# Mutating a minibinder against a lactococcin 972 family bacteriocin

A tryptophan sits in the middle of the binding site on this Streptomyces bacteriocin of the lactococcin 972 family. It belongs to a strand that pairs with the 72-residue minibinder, and a binder loop and helix both reach its ring. Every structure here is modelled, and each effect on binding is computed rather than measured.

Target sequence: MQIKRSIKLSIAAGALVAGMATPALATTIGVGGGTWDYGVSSSTVRSNYFHQTRCHGSSVEGQYYDSSGNVAANDWARASANAASFGNQAWWRNTC

Starting binder: SRFDLDDEDYQGGVDLDGGMEGALAAAEEHPELREEVEELMEEQAEAEERGDERRANKIQRFIFRAAKEYLA

The tryptophan is target W91. Binder residues 11 to 16 run beside it, making backbone hydrogen bonds to target W92, A90 and N88, while binder helix 3 lies across target W91, Q89, E61 and F86. Each mutant is built from and compared with the working design, the best one so far. Mutations always refer to the binder.

## E8→P

E8→P comes out level with the starting design in the prediction. In its loop, the glutamate hydrogen-bonds to target Y65 and S67 and forms a salt bridge with R93. Proline only rests against R93, but binder D7 picks up a hydrogen bond to Y65, which may compensate.

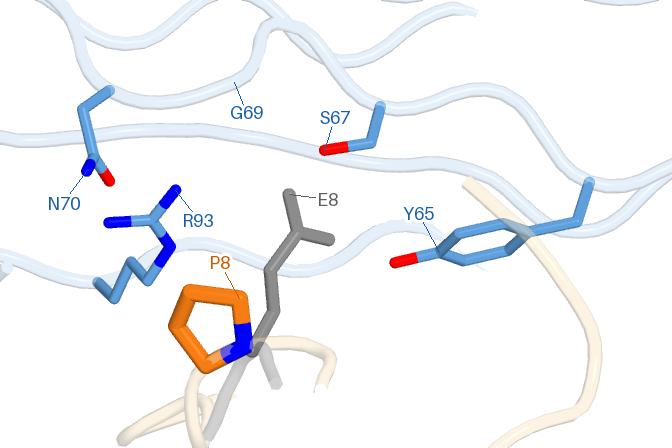
E8→P near target Y65, S67 and R93, with the old side chain gray, the new one orange and target residues blue. In every panel, a dashed line is a polar contact in that particular model; the text counts only contacts that most of the models share.

## K68→S

The prediction puts K68→S behind. From helix 3, the lysine reaches a salt bridge with target E61 and a hydrogen bond to the G62 backbone. Serine is uncharged and probably too short for either, though the mutant cannot be placed reliably enough to tell.

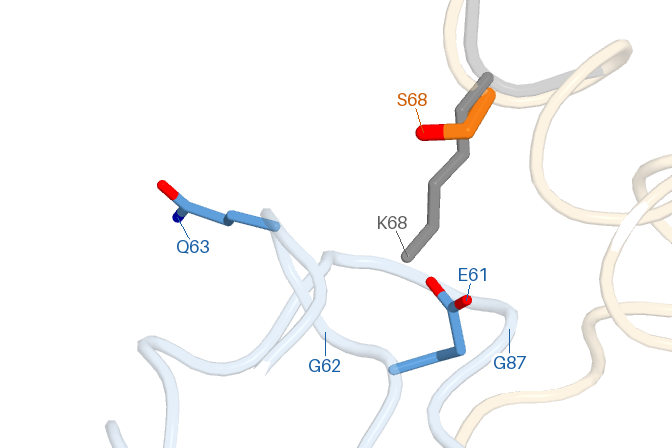
K68→S laid onto the earlier pose, near target E61 and G62.

## F64→A/L71→M

F64→A/L71→M makes no clear difference to predicted binding. In helix 3, alanine gives up most of the phenylalanine's contact with target Q89, while methionine takes over the leucine's place against F86. The binder shifts and its A67 also meets F86, so nonpolar cover of that ring is preserved.

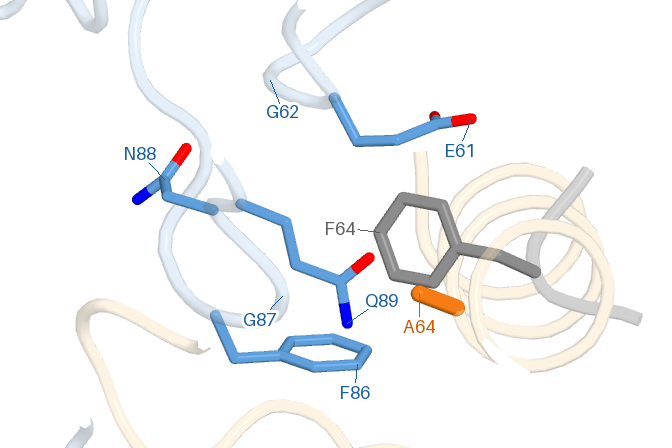
F64→A beside target F86, G87 and Q89.

## E8→K/Q60→F

With E8→K/Q60→F, the prediction is a draw. Lysine loses the glutamate's polar bonds but still lies along target R93. In helix 3, phenylalanine settles against target W91, which glutamine only grazed. The pose moves, bringing binder L5 and D6 to target Y65 and breaking hydrogen bonds from binder Y10 and Q11. Gains and losses may cancel.

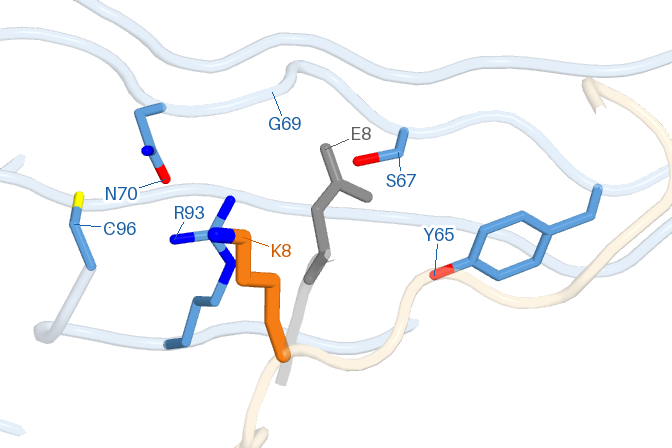
E8→K near target Y65, S67 and R93.

## M20→Y/E48→Q

M20→Y/E48→Q also comes out even in the prediction. Neither original residue, in helices 1 and 2 respectively, holds a steady contact. In the shifted pose, tyrosine brushes target L9, S10 and A13, and glutamine brushes A12, G14 and A15, apparently too lightly to matter.

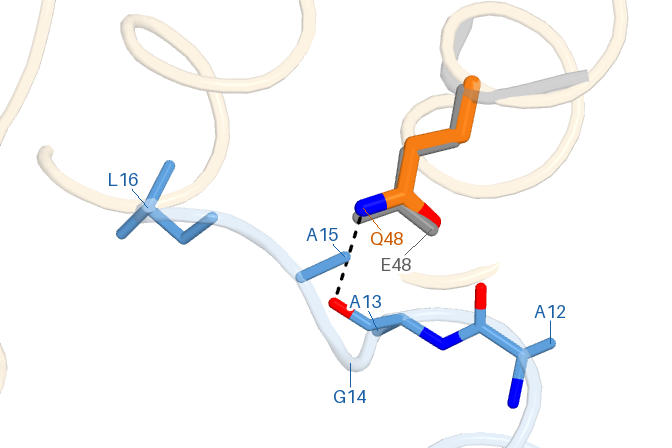
E48→Q near target A12, G14 and A15, with the old binder laid onto the new pose.

## V14→W

V14→W falls behind in the prediction. The strand valine nestles against target A12, W36 and Y38 while its backbone bonds to A90. The mutant has no dependable pose, but a likely explanation is that an indole is too bulky for this space and disturbs the strand pairing.

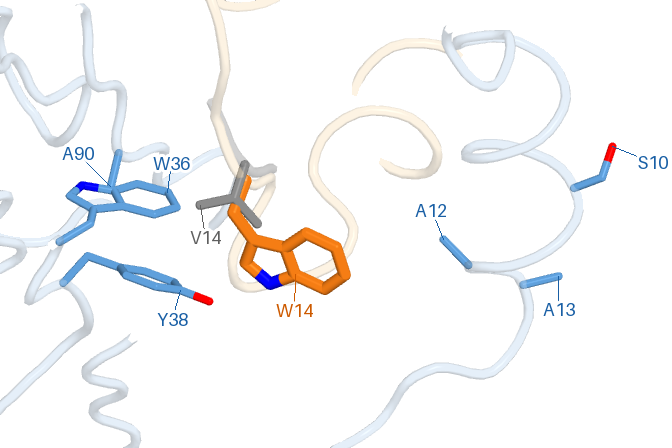
V14→W among target A12, W36, Y38 and A90.

## M20→F

Predicted binding is essentially unchanged by M20→F. Like methionine, phenylalanine finds no lasting partner from this helix 1 position. Elsewhere, binder E8 lies closer along target R93, to no evident benefit.

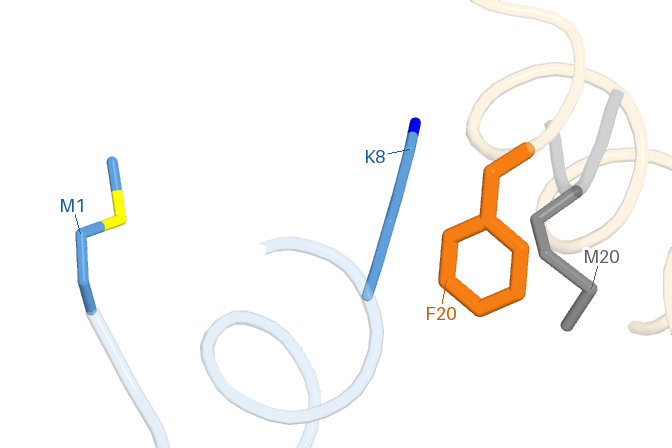
M20→F with target M1 and K8.

## G19→W/G22→E

G19→W/G22→E lands neither ahead nor behind in the prediction. Both helix 1 glycines skim target F86. Tryptophan now covers F86 and G87, whereas glutamate makes no steady contact. As the binder shifts, its F64 reaches target W91 and its N57 leaves that ring, so the added surface comes with a trade. The starting sequence remains the working design.

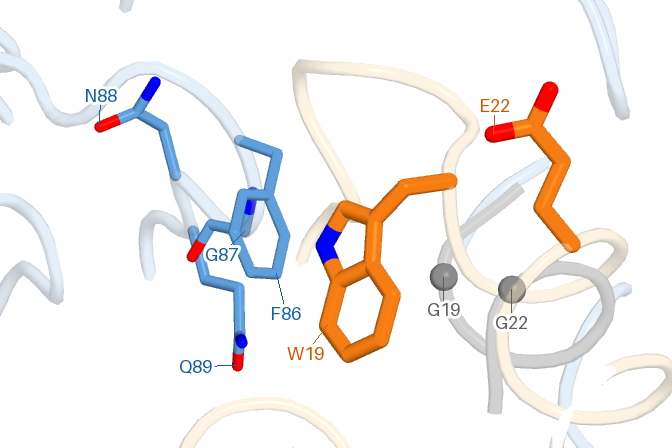
G19→W/G22→E near target F86 and G87, with the old binder laid onto the new pose.

## Y10→D/L16→V/Q44→A

The prediction has Y10→D/L16→V/Q44→A about level. The loop tyrosine lies against target S58, S59, W91, W92 and R93 and hydrogen-bonds there, while aspartate retains only W91. Valine at 16 loses target Y38 but keeps V40, Q89 and the backbone bond to N88. Position 44, in helix 2, has no steady contact either way.

In the shifted pose, binder R61 bonds to target S59 and replaces binder K68 as the salt-bridge partner of E61. This rearrangement may offset the missing ring.

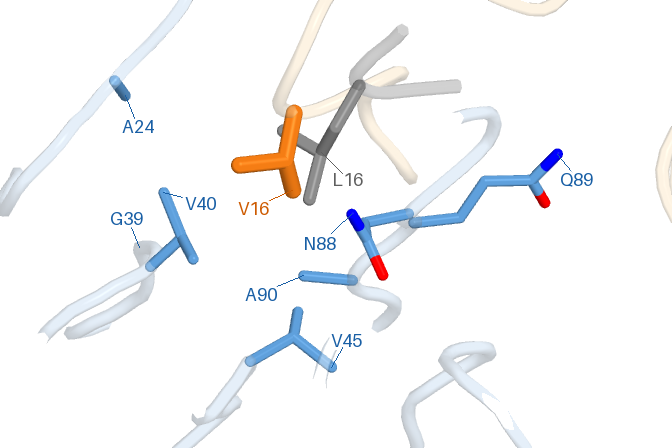
L16→V among target G39, V40, N88 and Q89.

## G22→Q/N57→I

G22→Q/N57→I comes out ahead in the prediction and becomes the working design. Glutamine gives helix 1 a side chain to lay against target F86. Isoleucine keeps the asparagine's contact with target W91, offering the indole a wholly nonpolar surface. Binder Q44 also gains target I7, and binder R61 gains Y65. Either mutation could be responsible.

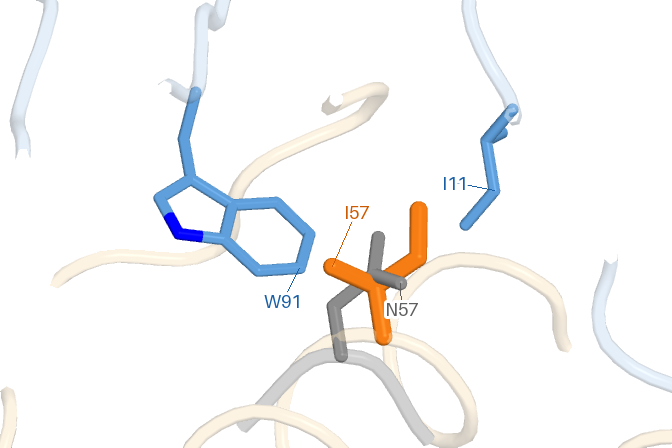
N57→I beside target W91 and I11.

## G13→P/D15→W/I57→K

G13→P/D15→W/I57→K comes out far behind in the prediction. Strand residues G13 and D15 touch the target only lightly, near W91 and Q89 respectively, and I57 rests on W91. Proline constrains the backbone, tryptophan adds bulk, and lysine brings charge to an aromatic contact. With no trustworthy pose, these possible causes cannot be separated.

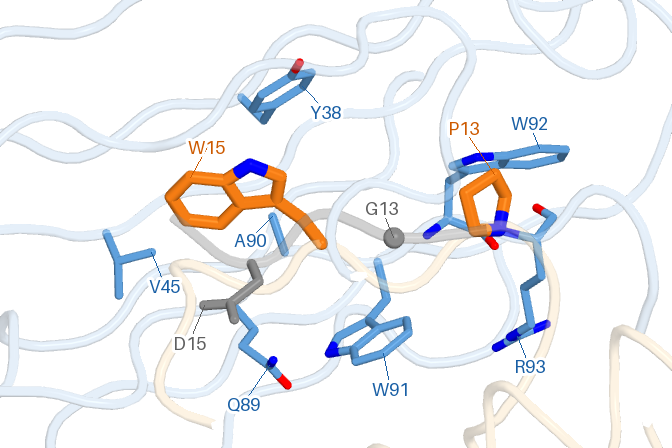
D15→W and G13→P laid onto the earlier pose, near target Q89, A90, W91 and W92.

## L16→K/Q22→K

L16→K/Q22→K trails the working design in the prediction. Leucine sits against target Y38, N88 and Q89, and glutamine against F86. The mutant's placement is uncertain. Charge may be unwelcome beside these aromatic rings, though neither lysine can be blamed individually.

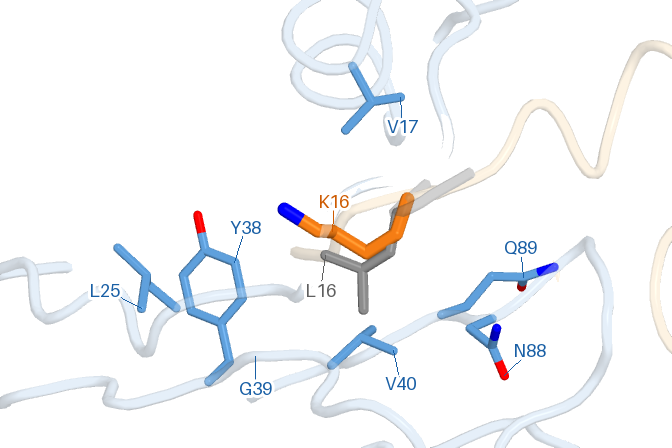
L16→K near target Y38, V40, N88 and Q89.

## Y10→W

The prediction places Y10→W ahead, and it is carried forward. Tryptophan covers the same patch as tyrosine and extends to target G57. It exchanges hydrogen bonds to target S58, S59 and S67 for one to Y65, suggesting that the broader ring fits this patch better. Binder D6, Q11 and R54 gain contacts with target Y65, R93 and T95 respectively, while binder I57 slips off W91.

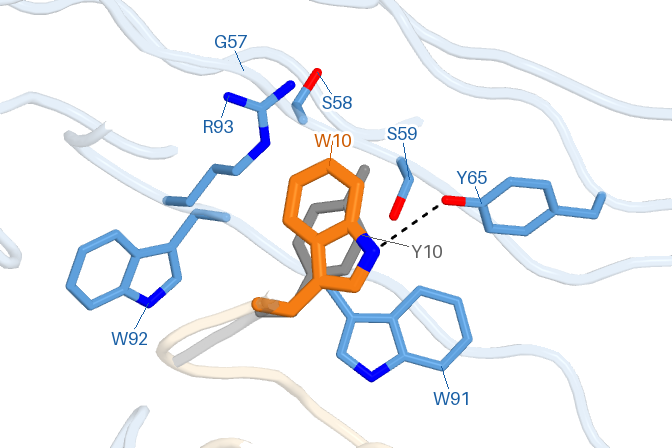
Y10→W among target G57, S58, S59, Y65, W91, W92 and R93.

## G13→P

On its own, G13→P drops far behind in the prediction. Proline makes firmer contact with target Q89 and W91 than glycine does, but the binder shifts and its E8 loses hydrogen bonds to target Y65 and S67. With its restricted backbone and no amide hydrogen, proline probably distorts the strand. It could therefore account for the earlier triple mutant's loss as well.

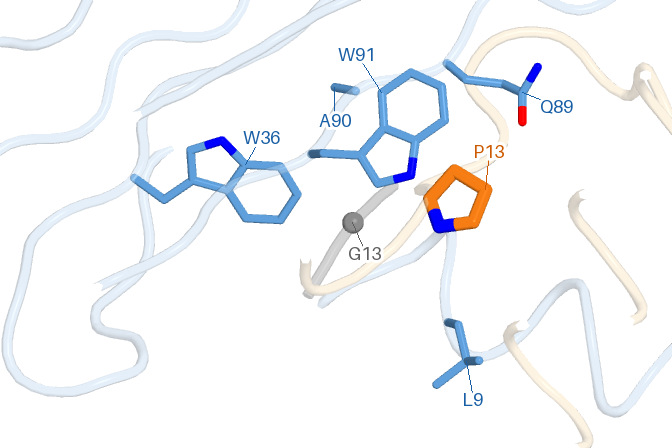
G13→P beside target Q89, A90 and W91.

## D7→G

D7→G moves ahead in the prediction and joins the working design. Neither residue has a steady target contact, so the interface does not explain the gain. Extra flexibility or one less charge in this acidic loop might help.

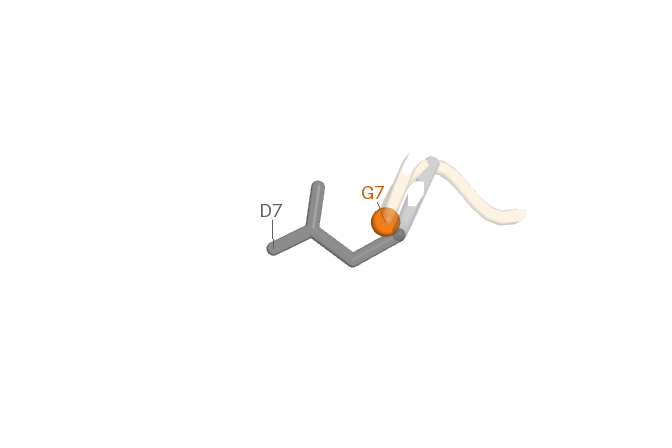
D7→G, with no target residue close enough to be drawn.

## G12→Y/D17→W/E21→Q

G12→Y/D17→W/E21→Q ends up far behind in the prediction. Tyrosine keeps the strand's backbone bond to target W92 and adds contact with it. The loop aspartate, however, touches target F86 and hydrogen-bonds to G87 and N88, and tryptophan abandons these for V40, S41, S42 and A83. In helix 1, glutamine loses the glutamate's contact with target I7.

The pose shifts, and binder E8 and Q11 also lose hydrogen bonds. Removing the D17 network is a plausible cause, but it is not tested alone.

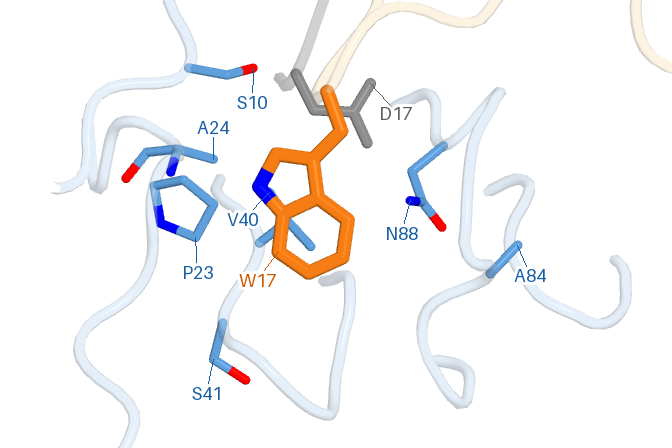
D17→W near target V40, S41 and N88.

## Q11→D/Q22→V/Q60→A

Q11→D/Q22→V/Q60→A comes out ahead in the prediction and is kept. Aspartate preserves the strand's bonds to the backbones of target W92 and N94, loses the one to the N94 side chain, and puts a negative charge near R93. Valine offers target F86 a compact nonpolar partner. Alanine at 60 just grazes target S10, where glutamine had no steady contact.

Binder I57 returns to target W91, while binder E28 leaves I3 and the salt bridge from binder K68 disappears. That bridge is evidently dispensable here, so its loss may not fully explain K68→S. The credit cannot be divided among the three mutations.

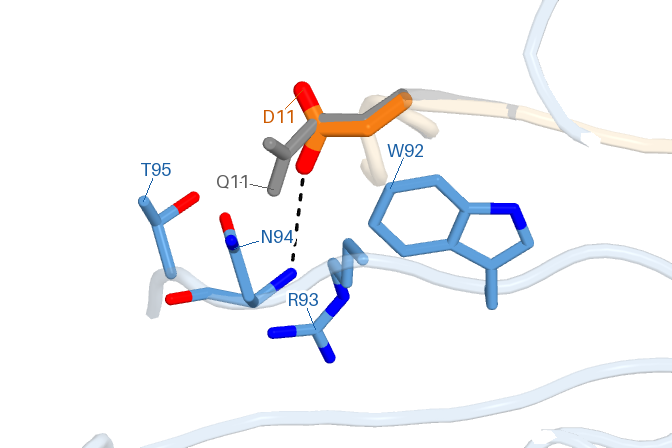
Q11→D beside target W92, R93 and N94.

## The final design

The best design carries D7→G/Y10→W/Q11→D/G22→V/N57→I/Q60→A. It comes out far ahead of the start in the prediction, with a confidently modelled interface.

Final binder: SRFDLDGEDWDGGVDLDGGMEVALAAAEEHPELREEVEELMEEQAEAEERGDERRAIKIARFIFRAAKEYLA

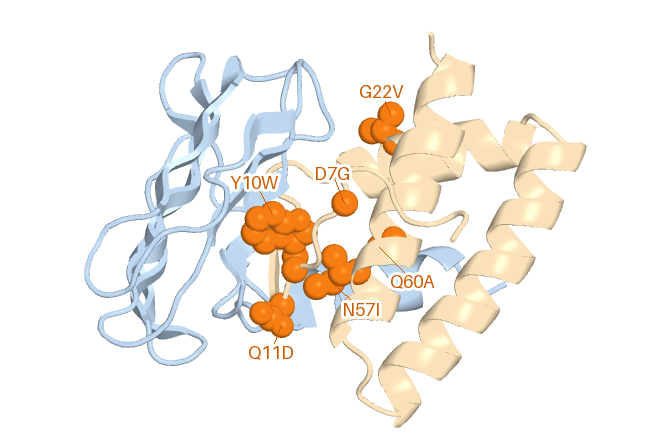
The final complex, with the target pale blue, the binder pale orange and side chains that differ from the start as orange spheres.

## What this target wants

The predictions favor an undistorted binder strand bonded to the backbone of target W92, A90 and N88. Along it, they favor glycine over proline at 13 and valine over tryptophan at 14. Leucine or valine suits position 16, and the leading designs all keep D17 bonded to target G87 and N88.

Beside the strand, tryptophan is preferred to tyrosine at binder position 10, between target S59 and W91. The best design covers target W91 with I57 and R61, and target F86 with nonpolar V22, F64 and L71, although positions 22 and 57 improve only in combinations. Its R65 pairs with target E61, and K68 is better left than shortened to serine. Glycine is favored at 7 for unclear reasons, while positions 8 and 20 tolerate change.

The predictions argue against proline at 13, bulk at 14 and paired lysines at 16 and 22. They also caution against adding large rings at the expense of the hydrogen bonds around the strand.